Nanobody design against large ribosomal subunit protein bL28

The target is large ribosomal subunit protein bL28 from Methylobacterium radiotolerans: MARRCELTGKAVQVGHLVSHSNRKTKCRFLPNLCNVTLQSDALGKRVRLRVTAHALRSVEHRGGLDAFLIKAGEGDLSQTARLLKREIHKKLAETPAAAA

The starting nanobody, numbered sequentially along its chain, is: QVQLVESGGGLVQAGGSLRLSCAASGFISSTDLMAWFRRAPGKEREFVAYIDWSSGTTEYTDSVKGRFTISRDHAKNTVSLQMNSLRPEDTAVYYCAKVSSSGGRLTRYWGQGTRVTVSA

Structure prediction before any mutation:
Amino acid sequence: MARRCELTGKAVQVGHLVSHSNRKTKCRFLPNLCNVTLQSDALGKRVRLRVTAHALRSVEHRGGLDAFLIKAGEGDLSQTARLLKREIHKKLAETPAAAA
Amino acid sequence: QVQLVESGGGLVQAGGSLRLSCAASGFISSTDLMAWFRRAPGKEREFVAYIDWSSGTTEYTDSVKGRFTISRDHAKNTVSLQMNSLRPEDTAVYYCAKVSSSGGRLTRYWGQGTRVTVSA
């Protein structure tokens, strides 16, 4: 069963498929998913996503969820993230009413 | 603030080509995106394409993929949109935009627009 980062779509192997019970000796697996709530100023809301720590770090490095989404290629995004990106494009095309 | 001036719009027959240009007066950061949006008569303004100013990574809305190419020229401080195989539904005012990120917020800077009319 594959669990996927809701930003990048990358699968993570739950349990690492190891013959041993402890990850310390078999560190060949992807990081676990974190439940986070990220602010989207463009959408005017907070978005709850299940993401890898790597993706979260990328979001922070790029200056937030909106910047991360619009700078990432669609091929590098999950379907959920692509939908968010397209919503952000629509909001960016509008005159921002929330600026009042 | 940056000022953006679009040029290259005009009247063209379906199947034809146009190249739009956007000259920026002012600083464009390595973290900025340059983009084209368009507004067709009676419709909302919509995203067309963007290019990451530093990396050159591009993205296009589905309806223009394979027909439009966005590019940038660091030396001239310009971004361009090559539009091929034009269709009547591409008729719109095309806007250049700079999209900057600051404090987790996206800020947009718009040009005045250039009109493109594609006749059947």
């Amino acid at each position: 069963m594959a669990r996927r980062c809701e930003l990048t779509g990358k699968a993570v192997q739950v349990g690492h498929l190891v013959s041993h019970s402890n990850r310390k000796t078999k560190c060949r697996f992807l990081p676990n998913l974190c439940n986070v709530t990220l602010q989207s100023d463009a959408l005017g809301k907070r978005v709850r996503l299940r993401v890898t720590a790597h993706a979260l770090r990328s979001v922070e490095h790029r200056g937030g969820l909106d910047a991360f989404l619009i700078k990432a290629g669609e091929g590098d995004l999950s379907q959920t993230a692509r939908l968010l990106k397209r919503e952000i494009h629509k909001k960016l095309a509008e005159t921002p009413a929330a600026a009042a | 603030q940056v000022q953006l001036v679009e040029s290259g719009g005009g009247l063209v027959q379906a199947g034809g080509s146009l190249r739009l240009s956007c000259a920026a007066s002012g600083f464009i950061s390595s973290t900025d995106l340059m983009a084209w949006f368009r507004r067709a008569p009676g419709k909302e303004r919509e995203f067309v394409a963007y290019i990451d100013w530093s990396s050159g990574t591009t993205e296009y809305t589905d309806s223009v993929k394979g027909r439009f190419t966005i590019s940038r020229d660091h030396a001239k401080n310009t971004v361009s949109l090559q539009m091929n195989s034009l269709r009547p539904e591409d008729t719109a005012v095309y806007y250049c935009a700079k999209v900057s990120s600051s404090g987790g917020r996206l800020t947009r800077y718009w040009g005045q627009g250039t009109r493109v009319t594609v006749s059947a």

All structures and outcomes here are computed from models of the binding interface, not measured.

Trial 1 makes the replacements Asp52Pro and Arg105Tyr in the starting nanobody, and predicted affinity is lower. Proline gives up a faint contact with target Lys71, while tyrosine lies against target Asp41 as arginine did. Each replacement removes a charge opposite to its target neighbour's, which may explain the decline. The starting design remains the template, the best design so far, on which each trial builds.

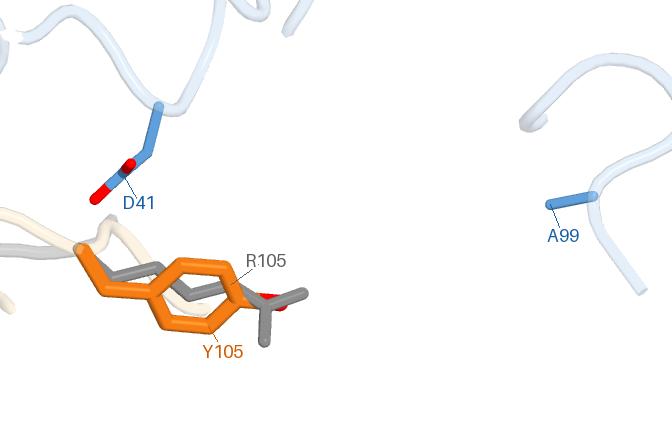
Arg105Tyr is shown with target Asp41 and Ala99, with the old side chain gray, the new one orange and target residues blue. These views use one predicted model apiece and draw its polar contacts as dashes; the description keeps to bonds found in a majority of the models.

Trial 2, Arg105Leu with Arg108Lys, lowers predicted affinity. Leucine still meets target Asp41. Lysine keeps hydrogen bonds to the target backbone at Leu92 and Glu94, but loses arginine's bond to Lys91 and its contact with Pro96. Losing these with nothing in return may matter, as may the missing charge at binder position 105. Neither replacement is kept.

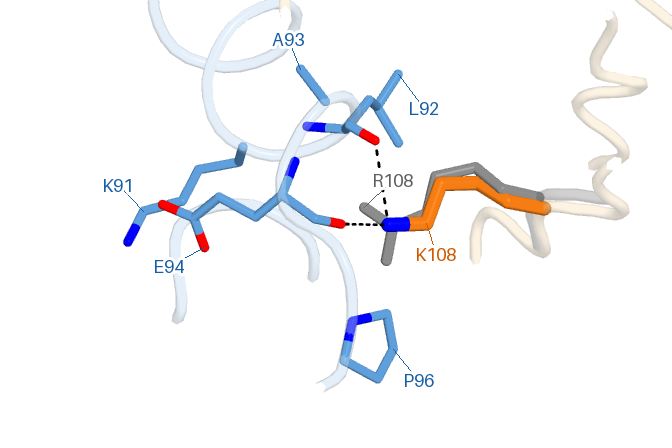
Arg108Lys is shown with target Lys91, Leu92, Ala93, Glu94 and Pro96.

Trial 3 pairs Ser101Leu with Arg105Val, and predicted affinity is higher. In the binder's CDR3 loop, Ser101 only grazes the target, whereas leucine settles against target Ala67 and Lys71. Binder Asp52 also gains a salt bridge to that lysine. Valine has less contact with target Asp41 than arginine had, so leucine is the likelier source of the gain. Both replacements enter the template.

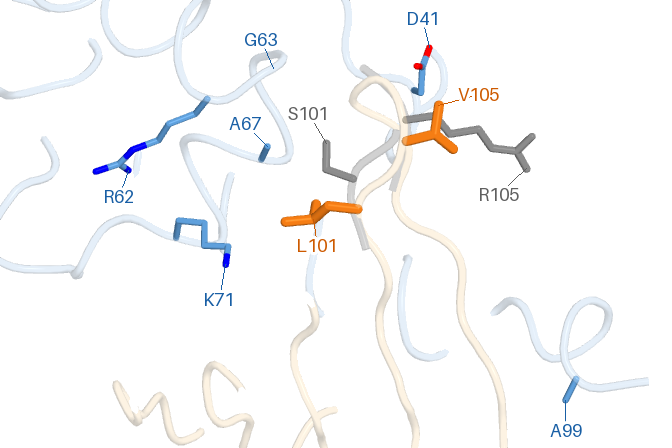
Ser101Leu and Arg105Val are shown with target residues including Asp41, Ala67 and Lys71.

With Glu59Asp and Arg108Gln, trial 4 has lower predicted affinity. The shorter aspartate keeps the salt bridge to target Lys85 but no longer packs against it, and stays near the like charge of target Glu74. Glutamine bonds to the target backbone at Leu92 instead of Lys91, and binder Trp110 moves from target Ala93 to Ala97. Either replacement could be responsible, and the template is unchanged.

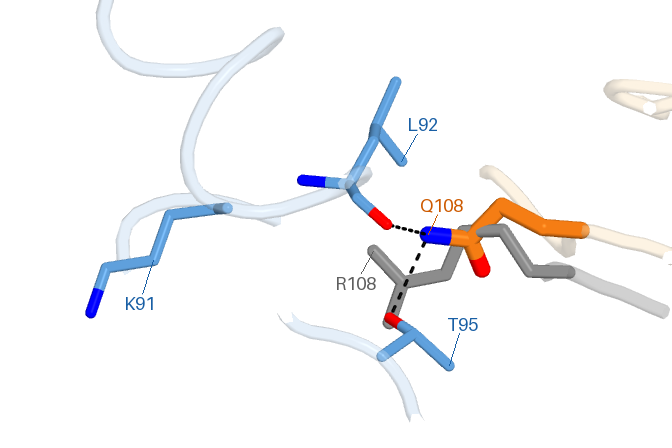
Arg108Gln appears with target Lys91, Leu92 and Thr95.

Trial 5 combines Leu101Ser and Arg108Gln. Predicted affinity is far lower, and the template stands. Glutamine forms hydrogen bonds with target Leu92, Thr95 and Ala98, but serine surrenders leucine's packing against target Ala67 and Lys71. Trial 4 has the same glutamine and falls less, which suggests that a substantial side chain at binder position 101 matters.

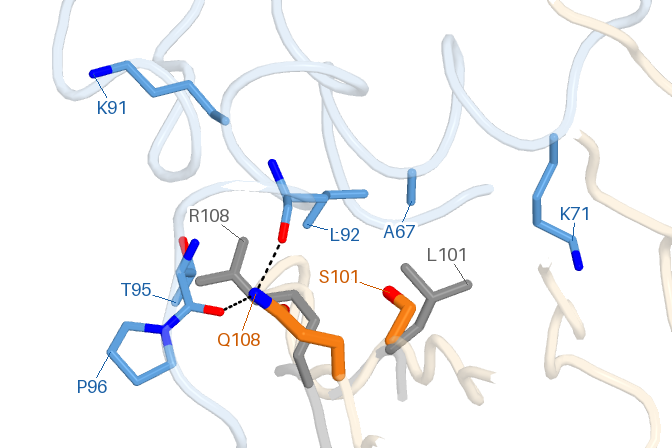
Leu101Ser and Arg108Gln appear with target residues including Ala67, Lys71, Leu92 and Thr95.

Trial 6 introduces Val99Ile and Arg108Val, giving higher predicted affinity. Isoleucine's extra carbon turns a marginal contact with target Leu92 into real packing. Val108 rests on the same leucine, without arginine's bond to the target backbone. Binder Arg45 gains a hydrogen bond to the backbone of target Thr95, and binder Trp110 reaches target Ala97. Better nonpolar cover of Leu92 is a plausible cause, though neither replacement is isolated. Both are carried forward.

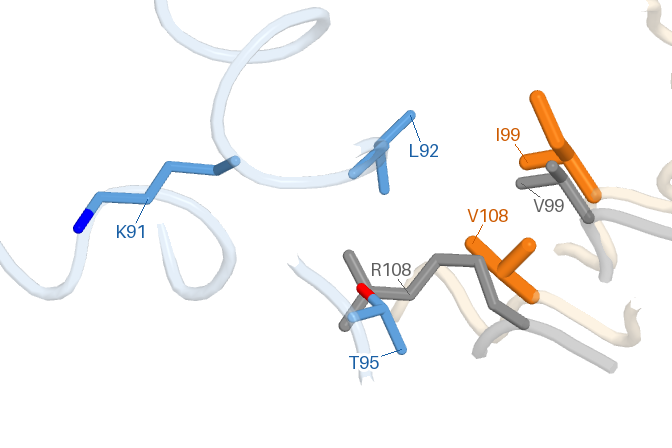
Val99Ile and Arg108Val are drawn with target Lys91, Leu92 and Thr95.

In trial 7, Thr57Asp and Val105Arg leave predicted affinity about the same. Binder position 57 has no lasting target contact with either side chain. Arginine restores packing against target Asp41, but the pair brings no evident benefit, so the template keeps Thr57 and Val105.

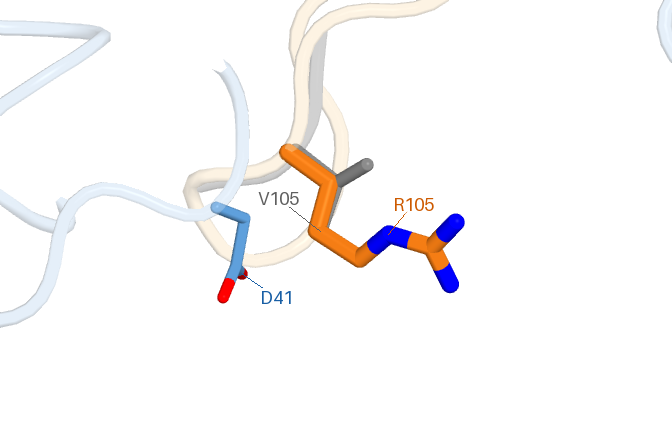
Val105Arg is drawn with target Asp41.

Trial 8 tests Leu101Gly and Gly103Arg, and predicted affinity comes out lower. Glycine has no side chain to lay against target Ala67 and Lys71, and the new arginine only brushes target Gly63. Binder Phe37 also loses contact with target Leu92. As in trial 5, emptying position 101 probably carries a cost. Both replacements are dropped.

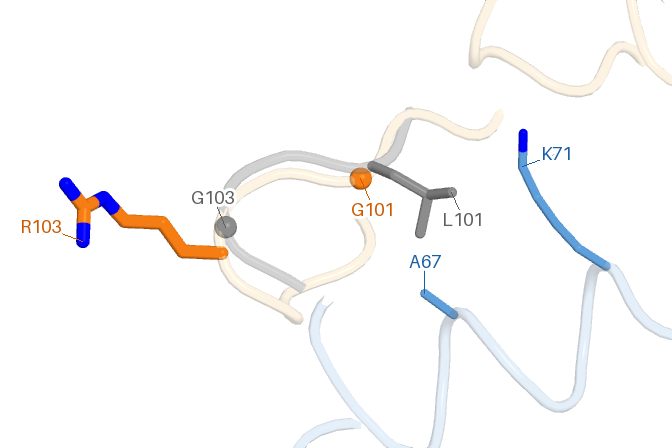
Leu101Gly and Gly103Arg are shown with target Ala67 and Lys71.

Trial 9 makes Leu33Ile and Val108His. Predicted affinity is far lower, and the template holds. The original side chains sit against target Ile70 and Leu92, respectively. The variant cannot be placed reliably on the target, so there are no new contacts to explain the result. A larger, more polar histidine may fit poorly beside Leu92.

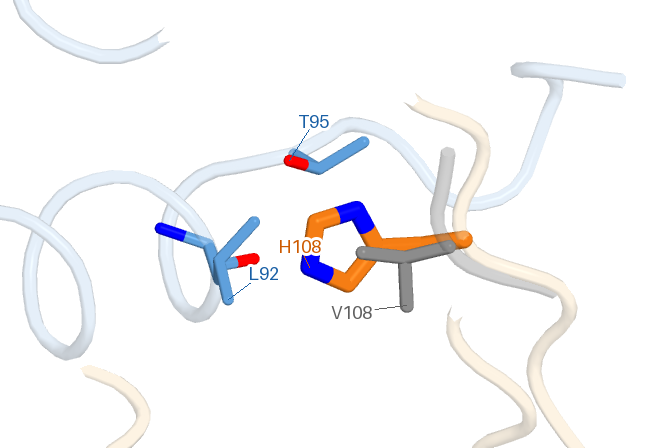
Val108His is shown with target Leu92 and Thr95, with the variant laid onto the template's pose.

Thr31Ser, Leu33Ile and Tyr109Arg together give lower predicted affinity in trial 10, and none is kept. Ser31 preserves the backbone hydrogen bond to target Lys71, and binder position 109 makes no stable contact before or after. Ile33 touches target Ile70 and Lys71, but binder Tyr50 stops packing against Ile70, perhaps disturbed by isoleucine's different branching. Since this variant still docks, Leu33Ile alone seems unlikely to explain trial 9.

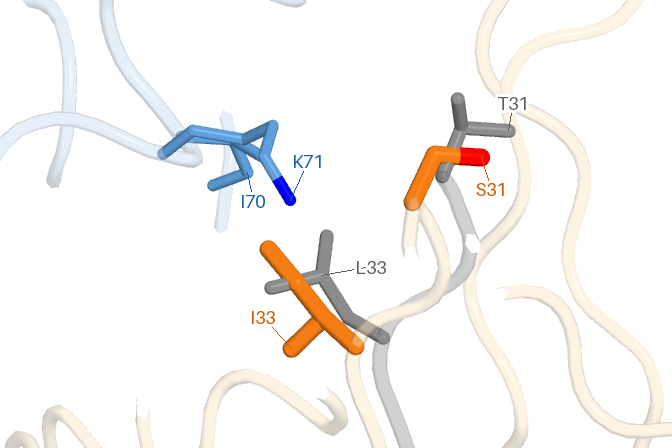
Leu33Ile and Thr31Ser appear with target Ile70 and Lys71.

For trial 11, Tyr50Phe with Ile99Leu, predicted affinity is far lower. Tyr50 hydrogen-bonds to target Lys85 and the backbone of target Ile70, and packs against both and His89. Phenylalanine, lacking the hydroxyl, only skims these residues. Leu99 still meets target Leu92, so the uncompensated loss at position 50 is the more visible explanation, although the altered shape at 99 may contribute. The template is retained.

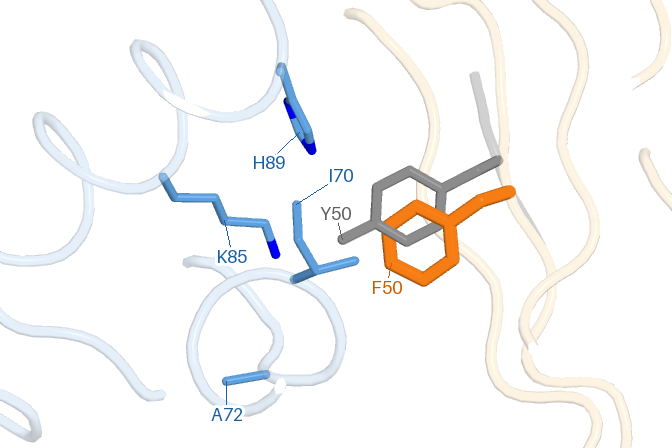
Tyr50Phe is drawn with target Ile70, Ala72, Lys85 and His89.

Trial 12 brings in Ile99Arg, Leu101Arg and Val108Met, and predicted affinity is much lower. The old side chains cover target Leu92, Ala67 and Lys71, while the variant yields no trustworthy bound arrangement. Positive charges beside a leucine and a lysine could be unfavorable, but no modelled contacts confirm this. All three are discarded.

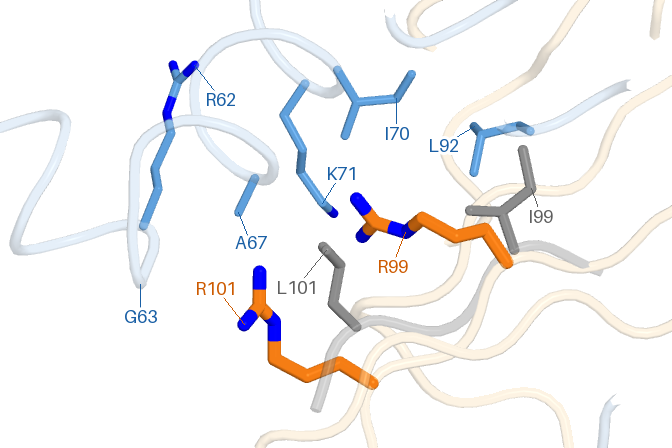
Ile99Arg and Leu101Arg are laid onto the template's pose, with target residues including Ala67, Ile70, Lys71 and Leu92.

Trial 13 combines Tyr50Val, Leu106Lys and Thr107Met, with lower predicted affinity. Valine keeps only the packing against target Ile70. Lysine leaves leucine's place against target Asp66 and Leu92, while methionine picks up target Asp41, Ala42 and Leu92. The whole binder shifts, breaking the bond from its Thr31 to target Lys71 and the salt bridge from its Glu59 to target Lys85. The new packing apparently does not repay these losses, and the template stays.

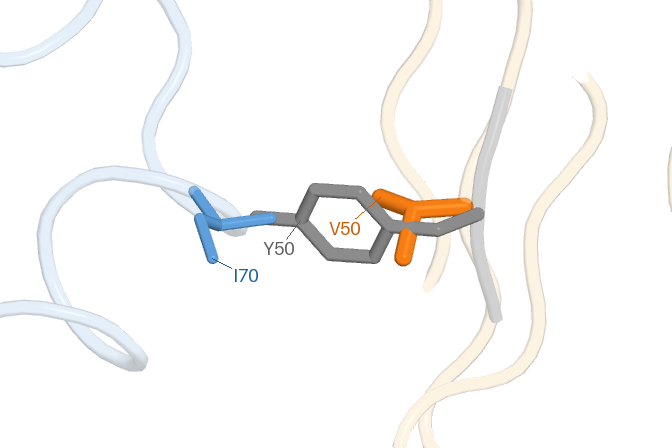
Tyr50Val is shown with target Ile70, with the old binder laid onto the new pose.

Trial 14 makes Thr31Asp, Leu101Ile and Val105Arg, and predicted affinity is higher. Asp31 keeps the backbone hydrogen bond to target Lys71, and Ile101 stays against that lysine while giving up target Ala67. Arg105 forms a salt bridge with target Asp41, and binder Tyr109 gains contact with target Ala98. The bridge may help, but the same arginine brings neither bridge nor gain in trial 7, so its setting seems to matter. All three replacements join the template.

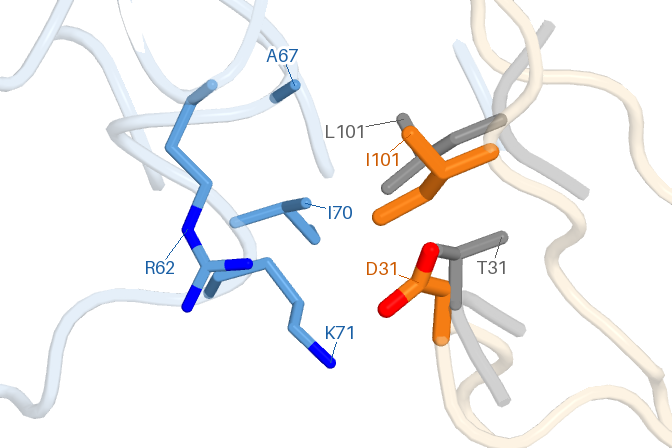
Leu101Ile and Thr31Asp appear with target Arg62, Ala67, Ile70 and Lys71.

With Asp52Pro and Val108Gly in trial 15, predicted affinity is far lower. Proline removes a salt bridge to target Lys71, and glycine removes packing against target Leu92. The bridge between binder Arg105 and target Asp41 also disappears. Binder Asp31 now pairs with Lys71, and binder Thr57 and Glu59 reach target Gly73, evidently without making up the difference. The template is unchanged.

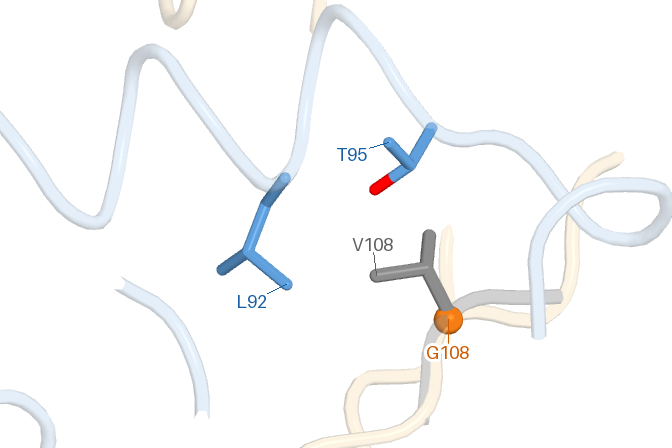
Val108Gly is drawn with target Leu92 and Thr95.

Trial 16 tests Tyr50Leu, Gly104Glu and Arg105Lys, and predicted affinity is essentially level. Leucine loses tyrosine's hydrogen bonds and packs only against target His89, while lysine does not hold the bridge to target Asp41. In exchange, Glu104 lies against target Gly63 and Gly64, and binder Ile101 reaches target Ala67. These gains may offset the losses, and Tyr50 appears replaceable in this combination. The replacements are not adopted.

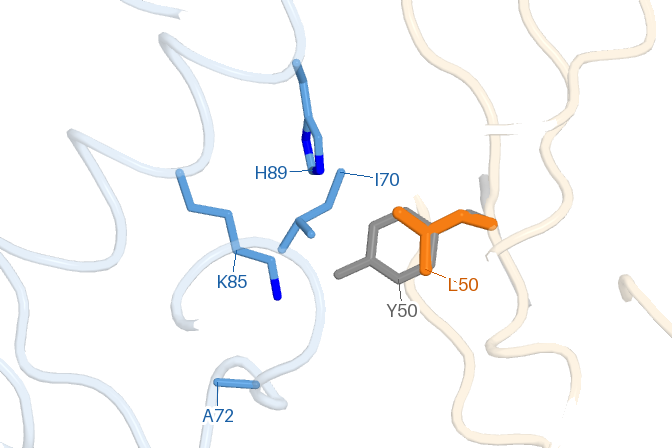
Tyr50Leu is shown with target Ile70, Ala72, Lys85 and His89.

Trial 17 pairs Asp52His with Val108Asp and gives far lower predicted affinity. Histidine loses the salt bridge to target Lys71, and binder Asp31 trades its backbone bond to that lysine for a bridge of its own. Asp108 hardly reaches target Leu92, whose nonpolar side chain is probably a poor partner for a carboxylate. Binder Lys65 also loses its bridge to target Glu74. As in trial 15, the effects of positions 52 and 108 cannot be separated, and neither replacement is kept.

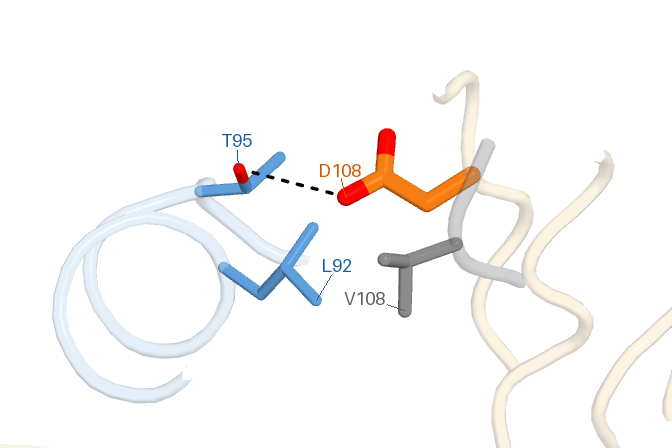
Val108Asp appears with target Leu92 and Thr95.

The best design overall is the template from trial 14, with far higher predicted affinity than the start and a confidently modelled interface. It carries Thr31Asp, Val99Ile, Ser101Ile and Arg108Val, with position 105 back at its original arginine.

Its sequence is: QVQLVESGGGLVQAGGSLRLSCAASGFISSDDLMAWFRRAPGKEREFVAYIDWSSGTTEYTDSVKGRFTISRDHAKNTVSLQMNSLRPEDTAVYYCAKISISGGRLTVYWGQGTRVTVSA

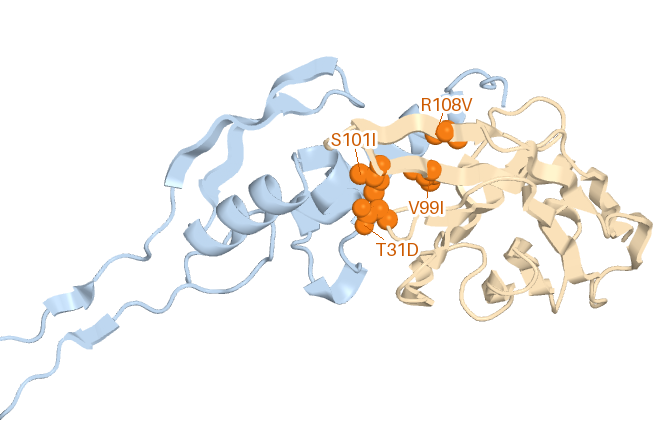
The final complex is shown with the target pale blue, the binder pale orange and the side chains that differ from the start as orange spheres.

The predictions favor a binder that lays medium-sized nonpolar side chains against the target's helices. Binder Ile99, Leu106 and Val108 gather around target Leu92, leucine or isoleucine at binder position 101 rests on target Lys71, and binder Leu33 covers target Ile70. The framework extends this surface, with its Phe37, Arg45, Phe47 and Trp110 meeting the target between His89 and Ala97, although no trial varies them.

Around that packing, the predictions favor matched polar partners: binder Asp52 for target Lys71, binder Glu59 for target Lys85 and, less certainly, binder Arg105 for target Asp41. Tyrosine suits binder position 50, where it both packs and hydrogen-bonds, and its loss is tolerated only in a variant that adds packing at positions 101 and 104.

Designs fare worse in the predictions with glycine or serine at binder position 101, arginine at both 99 and 101, lysine at 106, proline or histidine at 52, or glycine, aspartate or histidine at 108. Because replacements always come in groups, each of these preferences is an inference. Together they favor keeping target Leu92 and Lys71 covered over adding hydrogen bonds at the expense of that packing.